# Recognizing ATP synthase subunit F with a minibinder

Target, ATP synthase subunit F from an Oscillospiraceae bacterium: MKIKLLTSRTDASIGLRLAGVETVLVRTADQAVKAIEELRSQQDTGLLLITAEMENWCAEQLAAIRKNGRPLVTSVPDSKNGFNQSDTISDYIKNAIGIQID

Starting binder, 87 residues: GKYYISLRIKRYLEKDGKKILIKDAENKPEIPSDDEEKTLEIIKNGLKYAFYALGLLYFEKGEADSAEFSVETEDGETITFELTRNN

Backbone model:
Amino acid sequence: MKIKLLTSRTDASIGLRLAGVETVLVRTADQAVKAIEELRSQQDTGLLLITAEMENWCAEQLAAIRKNGRPLVTSVPDSKNGFNQSDTISDYIKNAIGIQID
Amino acid sequence: GKYYISLRIKRYLEKDGKKILIKDAENKPEIPSDDEEKTLEIIKNGLKYAFYALGLLYFEKGEADSAEFSVETEDGETITFELTRNN
Repeated sequence: MKIKLLTSRTDASIGLRLAGVETVLVRTADQAVKAIEELRSQQDTGLLLITAEMENWCAEQLAAIRKNGRPLVTSVPDSKNGFNQSDTISDYIKNAIGIQID
Repeated sequence: GKYYISLRIKRYLEKDGKKILIKDAENKPEIPSDDEEKTLEIIKNGLKYAFYALGLLYFEKGEADSAEFSVETEDGETITFELTRNN
């Protein structure tokens, strides 16, 4: 089963693709609805990751998926600002890309 | 000056005190920006999402006990580190 991200955020798309996750980047609600319908027709997705705006754009489609129970739907927290220096994730990022970024 | 980033991920399961390599993959997504400042911001935030995804998808789900990461930066330098599922 595949894991896919549906997002309107370029940074989330790039980040998940770095981690080897297939992503669908959409810029409008209509595009998001079409992407969900295509995802459902392919039936190869076990876990659907979404960013927050998808809850607004695809509310009905997400409700149907959650009621059906497949794929499982999980929200990815939005990272809105720069790095949080006290965060464990920020420490990993700092180590991975060097001191120059923070 | 163009910026890029790639992430190579080696995932391991521990068996009898030994690490068994179960996946070795490298990803270098195309970044859809020709503006330097915007590209750097995408990379910074993107790495945050990448490490969040690795923790969520691999460690918390039990798909790996540890992973070795290699990040190639804009100047071709490779930085390697290891994450281990803890607690």

The site centres on the target helix running from Thr10 to Ala19, flanked by Ile3 and a loop bearing Val76 and Pro77. The binder meets it with a helix, two strands and a loop. Nothing here was measured: all structures and outcomes come from a structure prediction model.

Each design mutates the running best, initially the starting binder, and its mutations are carried forward only if it takes the lead. Mutated residues always belong to the binder.

## 1. Ala53→Pro/Leu57→Gln/Ile79→Thr/Phe81→Trp

In the binder helix, Ala53 grazes target Leu16 and Ala19, and Leu57 rests on target Ile3. Strand residues Ile79 and Phe81 make no lasting target contact. With these mutations applied, predicted binding is greatly reduced. No reliable pose emerges; proline may disrupt the helix, although any of the mutations could contribute.

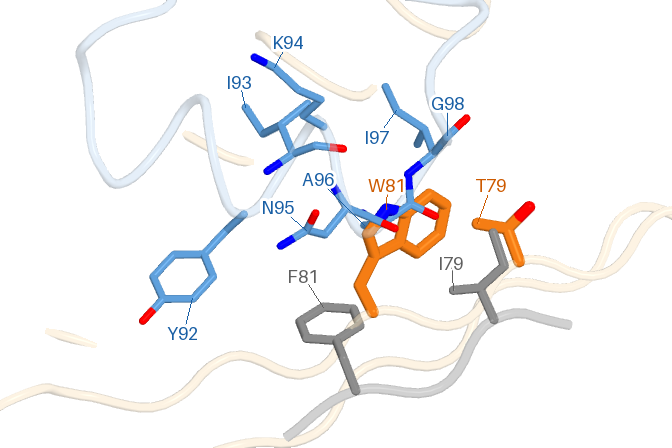
Phe81→Trp and Ile79→Thr, overlaid on the earlier pose near target Tyr92, Ile93 and Ile97, with old side chains gray, new ones orange and the target blue. These views use one predicted model apiece and draw its polar contacts as dashes; the text counts only contacts that most of the models share.

## 2. Ile42→Thr/Lys48→Gln/Leu56→Met/Leu57→Met

Along the helix, Ile42 covers target Thr10 and Ile14, and Leu57 meets target Ile3. Lys48 brushes target Phe83, Asn84 and Ile89, and Leu56 brushes target Leu49 and Thr74. The computed call: far worse. The binder cannot be placed with confidence, perhaps because threonine offers target Ile14 less nonpolar surface.

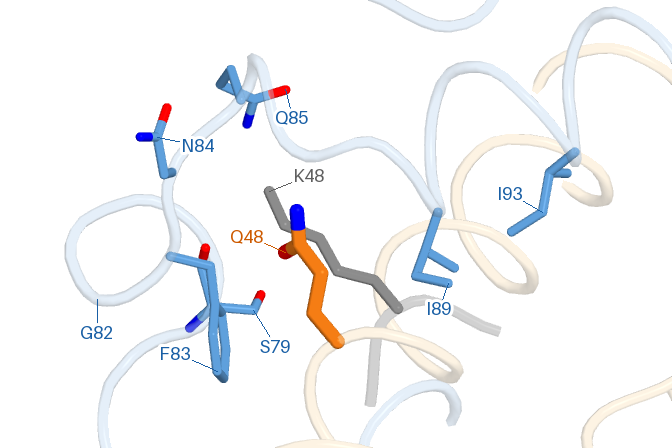
Lys48→Gln near target Phe83, Asn84 and Ile89.

## 3. Leu7→Gln/Ile42→Leu/Leu54→Ala

Leu7, on the first strand, contacts target Leu18; Ile42 contacts target Thr10 and Ile14, and helix residue Leu54 target Ala19. The model suggests that these mutations leave affinity much lower than before. The pose is uncertain. Polar glutamine and small alanine plausibly thin the hydrophobic cover over the target helix.

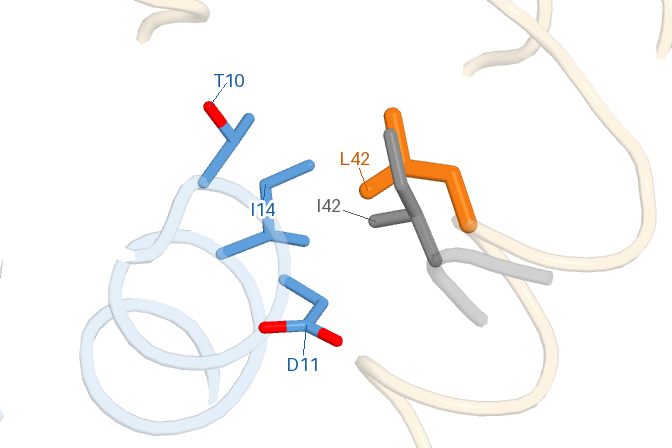
Ile42→Leu beside target Thr10, Asp11 and Ile14.

## 4. Leu7→Tyr/Lys44→Glu/Tyr58→Lys/Leu83→Met

Leu7 lies against target Leu18, and Tyr58, in the helix, hydrogen-bonds to the backbone of target Ala19. Lys44 and Leu83 have no steady target partner. This variant, set against the running best, is predicted to be a far weaker binder. No dependable complex appears. Tyrosine may crowd position 7, while flexible lysine may replace the Tyr58 bond poorly.

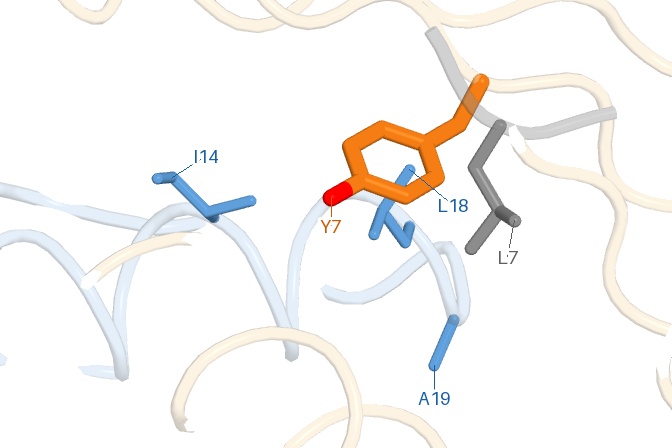
Leu7→Tyr near target Ile14, Leu18 and Ala19.

## 5. Ile42→Leu/Phe69→Thr/Ile79→Leu

Ile42 sits on target Thr10 and Ile14, while strand residues Phe69 and Ile79 lack lasting target contacts. With these mutations applied, predicted binding is enhanced, and this becomes the running best.

The pose shifts. Leu42 adds target Asp11 to its contacts, Leu79 reaches target Ala96 and Ile97, and Thr69 remains unengaged. Binder Ile31 takes over target Ile14 from Pro29, Tyr58 replaces Leu54 in packing against target Ala19, and Ala50 gains target Leu18. Binder Tyr49 loses a hydrogen bond to the backbone of target Ser79.

Broader hydrophobic packing may explain the gain, though no single mutation can be credited. Since Leu42 is tolerated here, design 3 probably suffered from its other mutations.

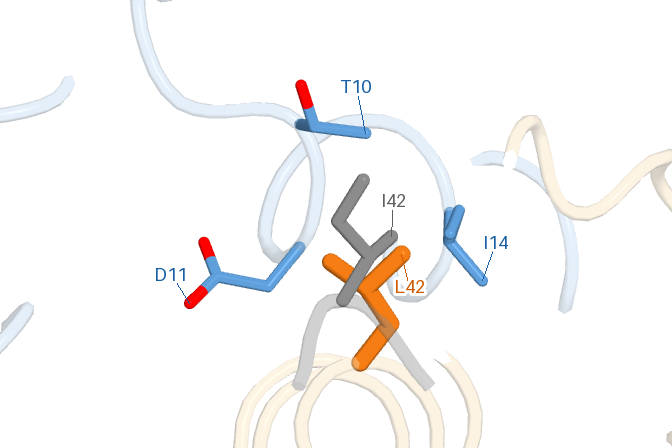
Ile42→Leu with target Thr10, Asp11 and Ile14.

## 6. Leu7→Ile/Asn27→Met/Lys44→Ser/Lys48→Arg

Leu7 and strand residue Asn27 both touch target Leu18, and Asn27 hydrogen-bonds to its backbone. Lys44 now lies on target Ile101 and forms a salt bridge with target Asp102; Lys48 lies on target Phe83. The predicted call: far worse. There is no trustworthy pose. Methionine lacks the hydrogen-bonding amide, and serine lacks lysine's reach and charge, so either may be responsible.

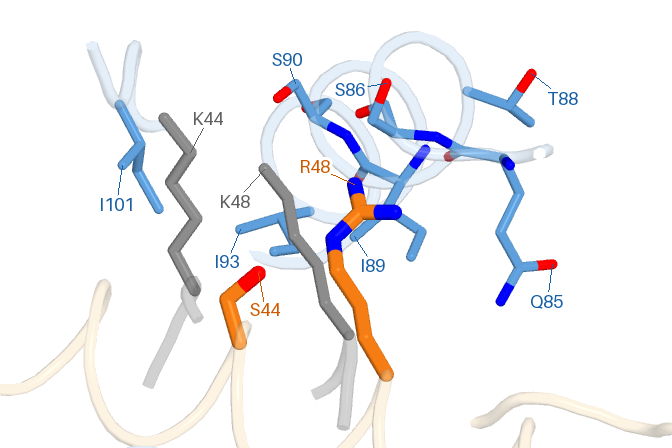
Lys48→Arg and Lys44→Ser, overlaid on the earlier pose near target Ile89, Ile93 and Ile101.

## 7. Ala50→Asn/Tyr58→Phe/Ser70→Thr

Helix residue Ala50 fits against target Gly15 and Leu18, Tyr58 packs and hydrogen-bonds at target Ala19, and Ser70 has no steady partner. The model suggests that affinity ends up much lower. Docking is unresolved. Glycine permits a close approach between helices that asparagine may obstruct, and phenylalanine lacks the hydroxyl for the Tyr58 bond.

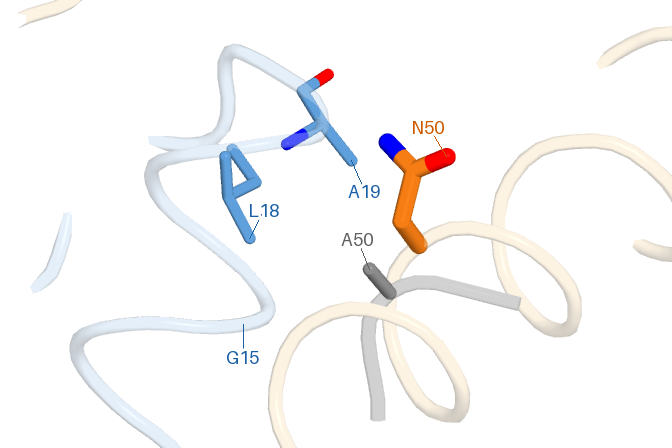
Ala50→Asn, overlaid on the earlier pose beside target Gly15, Leu18 and Ala19.

## 8. Pro29→Leu/Leu47→Trp/Tyr49→Leu/Leu57→Ile

Loop residue Pro29 contacts target Arg17 and Leu18, Leu47 grazes target Leu18 and Ile93, and Leu57 meets target Ile3. Tyr49, in the helix, hydrogen-bonds to target Arg9 and nestles among target Asp11, Ala12, Leu16, Val76 and Asp78. Against the running best, this variant is expected to bind far more weakly. No credible pose results; losing the tyrosine and adding bulky tryptophan are both plausible causes.

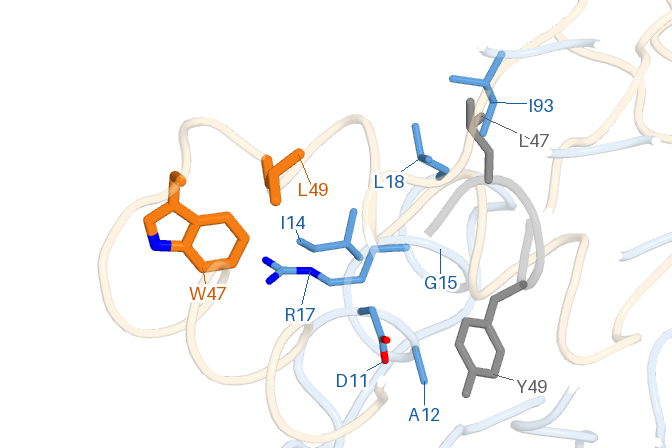
Tyr49→Leu and Leu47→Trp, overlaid on the earlier pose near target Asp11, Ala12, Leu18 and Ile93.

## 9. Ile9→Leu/Pro29→Met/Leu47→Val/Tyr49→Leu

Ile9, on the first strand, touches target Ala19. Pro29 meets target Arg17 and Leu18, Leu47 skims target Leu18 and Ile93, and Tyr49 spans target Arg9 to Val76. With these mutations applied, modelled binding is sharply reduced.

In a shifted pose, Leu49 touches target Ala12, Val76 and Ser79 but loses the Arg9 bond. Leu9 disengages, and binder Pro32 and Leu42 leave target Thr10. Met29 gains target Ile14 as Leu42 loses it, and Val47 makes only glancing contact. Leucine seems unable to supply tyrosine's combination of broad ring and polar tip.

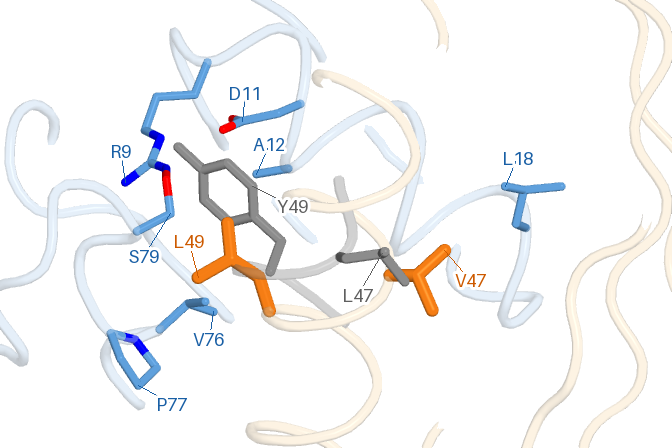
Tyr49→Leu and Leu47→Val near target Arg9, Ala12 and Val76, with the old binder overlaid on the new pose.

## 10. Leu42→Phe/Asn45→Val/Ala53→Glu/Leu57→Thr

Leu42 covers target Thr10, Asp11 and Ile14, and nearby Asn45 hydrogen-bonds to that aspartate. Ala53 skims target Leu16 and Ala19, and Leu57 meets target Ile3. The computed call: far worse. The binder's position is indeterminate. Valine cannot satisfy the aspartate, and glutamate brings charge to a nonpolar patch; both may hurt.

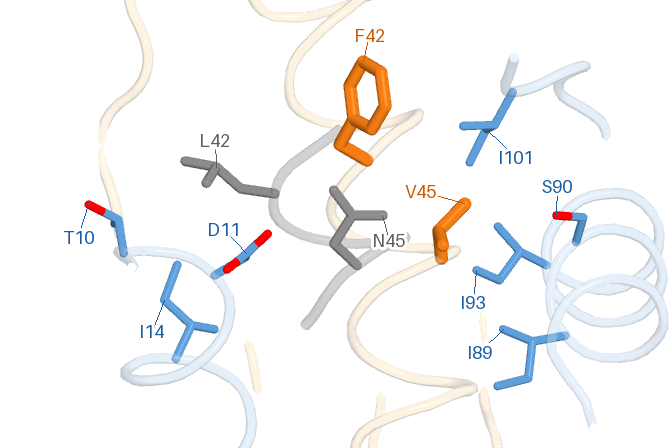
Leu42→Phe and Asn45→Val, overlaid on the earlier pose near target Thr10, Asp11 and Ile14.

## 11. Pro29→Thr/Leu40→Ile/Leu57→Asp

Pro29 rests on target Arg17 and Leu18, helix residue Leu40 on target Ile99, and Leu57 on target Ile3. The model suggests that these mutations leave affinity far lower.

The pose moves, Thr29 keeps only target Leu18, and Ile40 and Asp57 lose steady contact. Binder Leu56 gains target Leu49, but the Tyr58 hydrogen bond disappears, as does some packing by Leu42 and Ala50. A carboxylate is probably a poor partner for target Ile3.

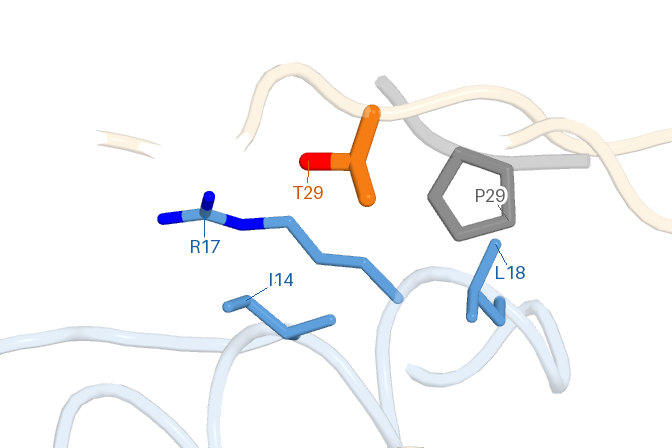
Pro29→Thr near target Ile14, Arg17 and Leu18, with the old binder overlaid on the new pose.

## 12. Glu30→Gln/Pro32→Tyr/Lys44→Glu/Tyr49→Leu

In the loop, Glu30 brushes target Ile14 and Pro32 touches target Thr10. Lys44 pairs with target Asp102, and Tyr49 bonds to target Arg9. Set against the running best, this variant is a far weaker binder in the prediction. No convincing pose forms. Glu44 may repel the aspartate, and the tyrosine's bond is again forfeited.

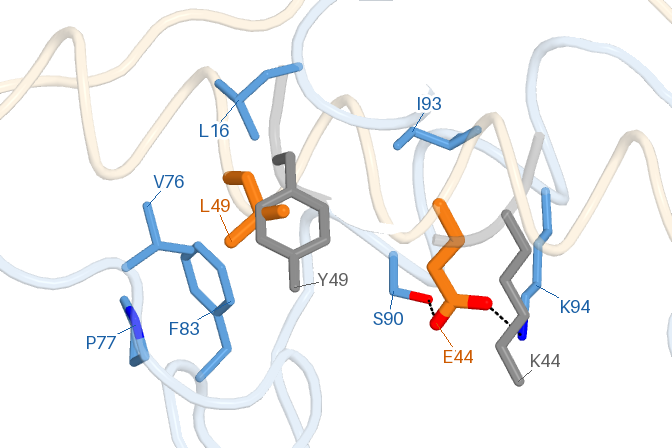
Tyr49→Leu and Lys44→Glu with target Leu16, Val76, Phe83 and Lys94.

## 13. Ile5→Met/Glu30→Asp/Tyr58→Arg

Strand residue Ile5 contacts target Leu18, Glu30 grazes target Ile14, and Tyr58 engages target Ala19. With these mutations applied, expected binding is greatly reduced. The arrangement of the chains is unclear. Like lysine and phenylalanine, arginine may fail to reproduce tyrosine's rigidly placed hydroxyl.

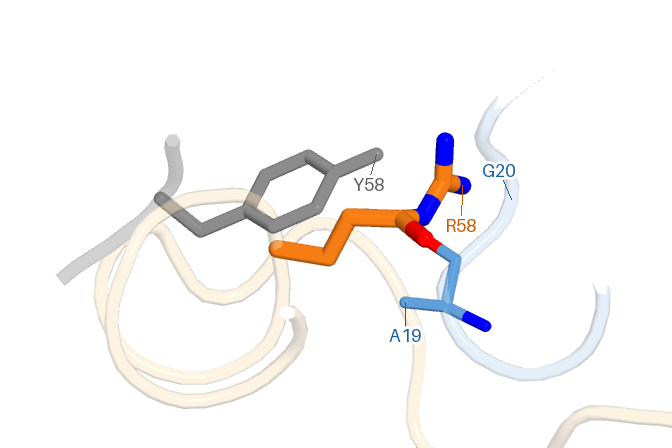
Tyr58→Arg beside target Ala19 and Gly20.

## 14. Lys44→Ala/Lys48→Met/Phe51→Ser

These helix residues face the target's C-terminal region: Lys44 at Ile101 and Asp102, Lys48 at Phe83, and Phe51 at Ile89. The predicted call: far worse. The model settles on no firm pose, possibly because alanine and serine strip away packing surface along with the salt bridge.

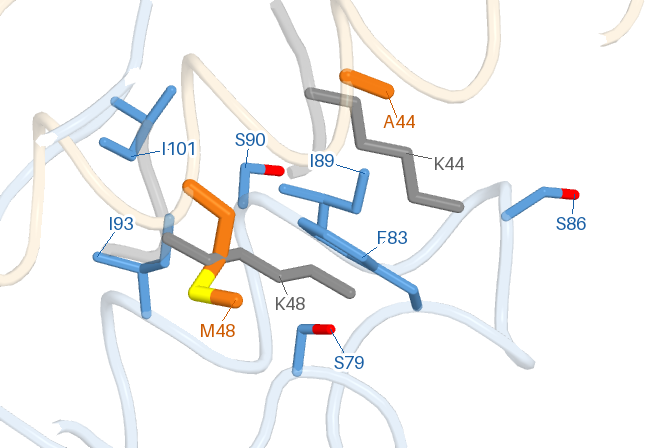
Lys48→Met and Lys44→Ala near target Phe83, Ile89 and Ile101.

## 15. Leu40→Ile/Asn45→Arg/Phe51→Arg

Leu40 touches target Ile99, Asn45 bonds to target Asp11, and Phe51 covers target Ile89. The model suggests that affinity falls far below its earlier level. The pose is unreliable. Arginine may be too long at position 45 despite its complementary charge, and too polar at 51.

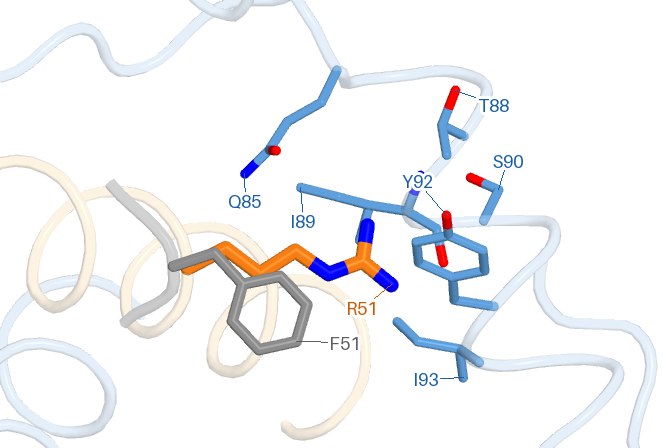
Phe51→Arg, overlaid on the earlier pose near target Ile89, Tyr92 and Ile93.

## 16. Ser6→Thr/Leu7→Met/Glu37→Asp/Glu77→Lys

Ser6 grazes target Leu18 and Leu7 lies against it; Glu37 in the helix and Glu77 on the last strand have no steady target partner. Compared with the running best, this variant is predicted to be a stronger binder, and takes its place.

The mutated positions keep the same contacts, which therefore do not explain the gain. Unbranched methionine may fit target Leu18 more comfortably, or the other mutations may act indirectly.

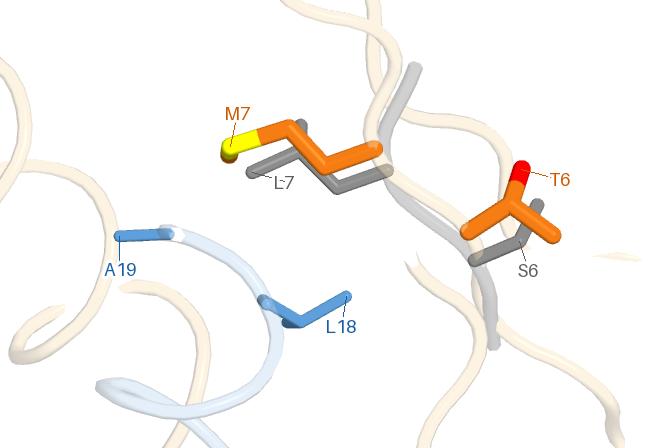
Leu7→Met and Ser6→Thr beside target Leu18 and Ala19.

## 17. Pro29→Val/Ile43→Thr/Glu60→Met

Pro29 contacts target Arg17 and Leu18, while helix residue Ile43 and loop residue Glu60 make no lasting target contact. With these mutations applied, predicted binding is reduced. Val29 keeps both partners and adds target Ile14, and Thr43 and Met60 stay unengaged. The contacts do not account for the loss; proline's rigidity or Ile43's packing within the binder may matter.

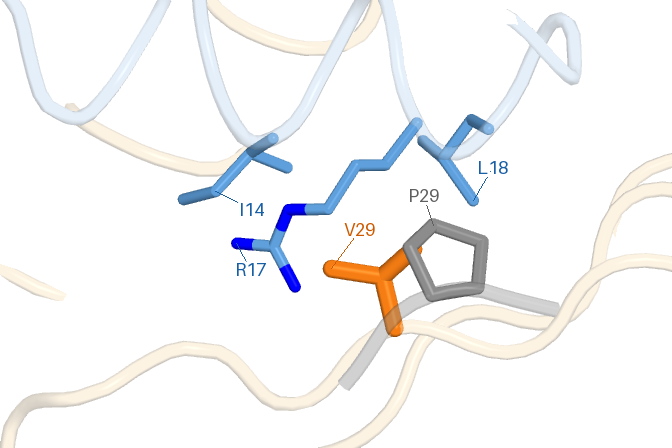
Pro29→Val near target Ile14, Arg17 and Leu18.

## What the target wants

The overall best is design 16, which also carries the mutations of design 5: GKYYITMRIKRYLEKDGKKILIKDAENKPEIPSDDEDKTLELIKNGLKYAFYALGLLYFEKGEADSAETSVETEDGKTLTFELTRNN

Its interface is modelled with confidence, and it is predicted to bind far better than the starting binder.

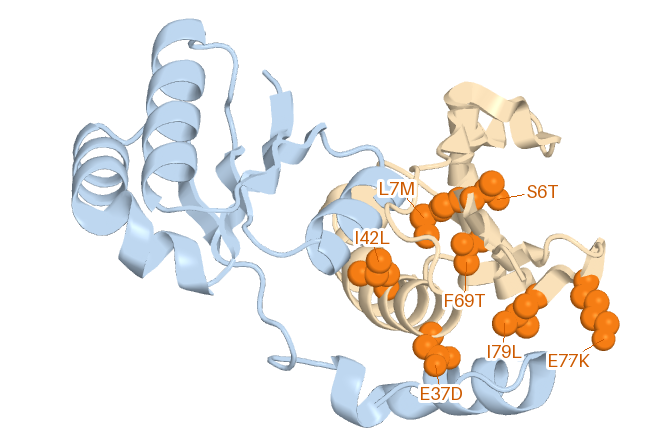
The final complex, with the target pale blue, the binder pale orange and side chains that differ from the start as orange spheres.

Because mutations came in groups, individual preferences remain inferences. The predictions favor nonpolar cover for the target's Thr10–Ala19 helix, supplied by binder Ile5, Met7, Ile9, Pro29, Ile31, Pro32 and Leu42, with small Ala50 opposite target Gly15. They also favor well-placed hydrogen bonds: binder Asn45 to target Asp11, Tyr49 to target Arg9, and Asn27 and Tyr58 to the target backbone at Leu18 and Ala19.

Around this core, the favored side chains are hydrophobic or long. Binder Leu57 meets target Ile3, Phe51 meets target Ile89, and Tyr52 meets target Val76, Pro77 and Phe83. Binder Leu79 and Phe81 cover the target's Tyr92–Ile97 stretch, while Leu40, Lys44 and Lys48 lie along target Ile99, Ile101 and Phe83.

The predictions argue against replacing the hydrogen-bonding tyrosines and asparagines, enlarging Ala50, putting proline in the helix, or placing polar or charged side chains at binder positions 51 and 57.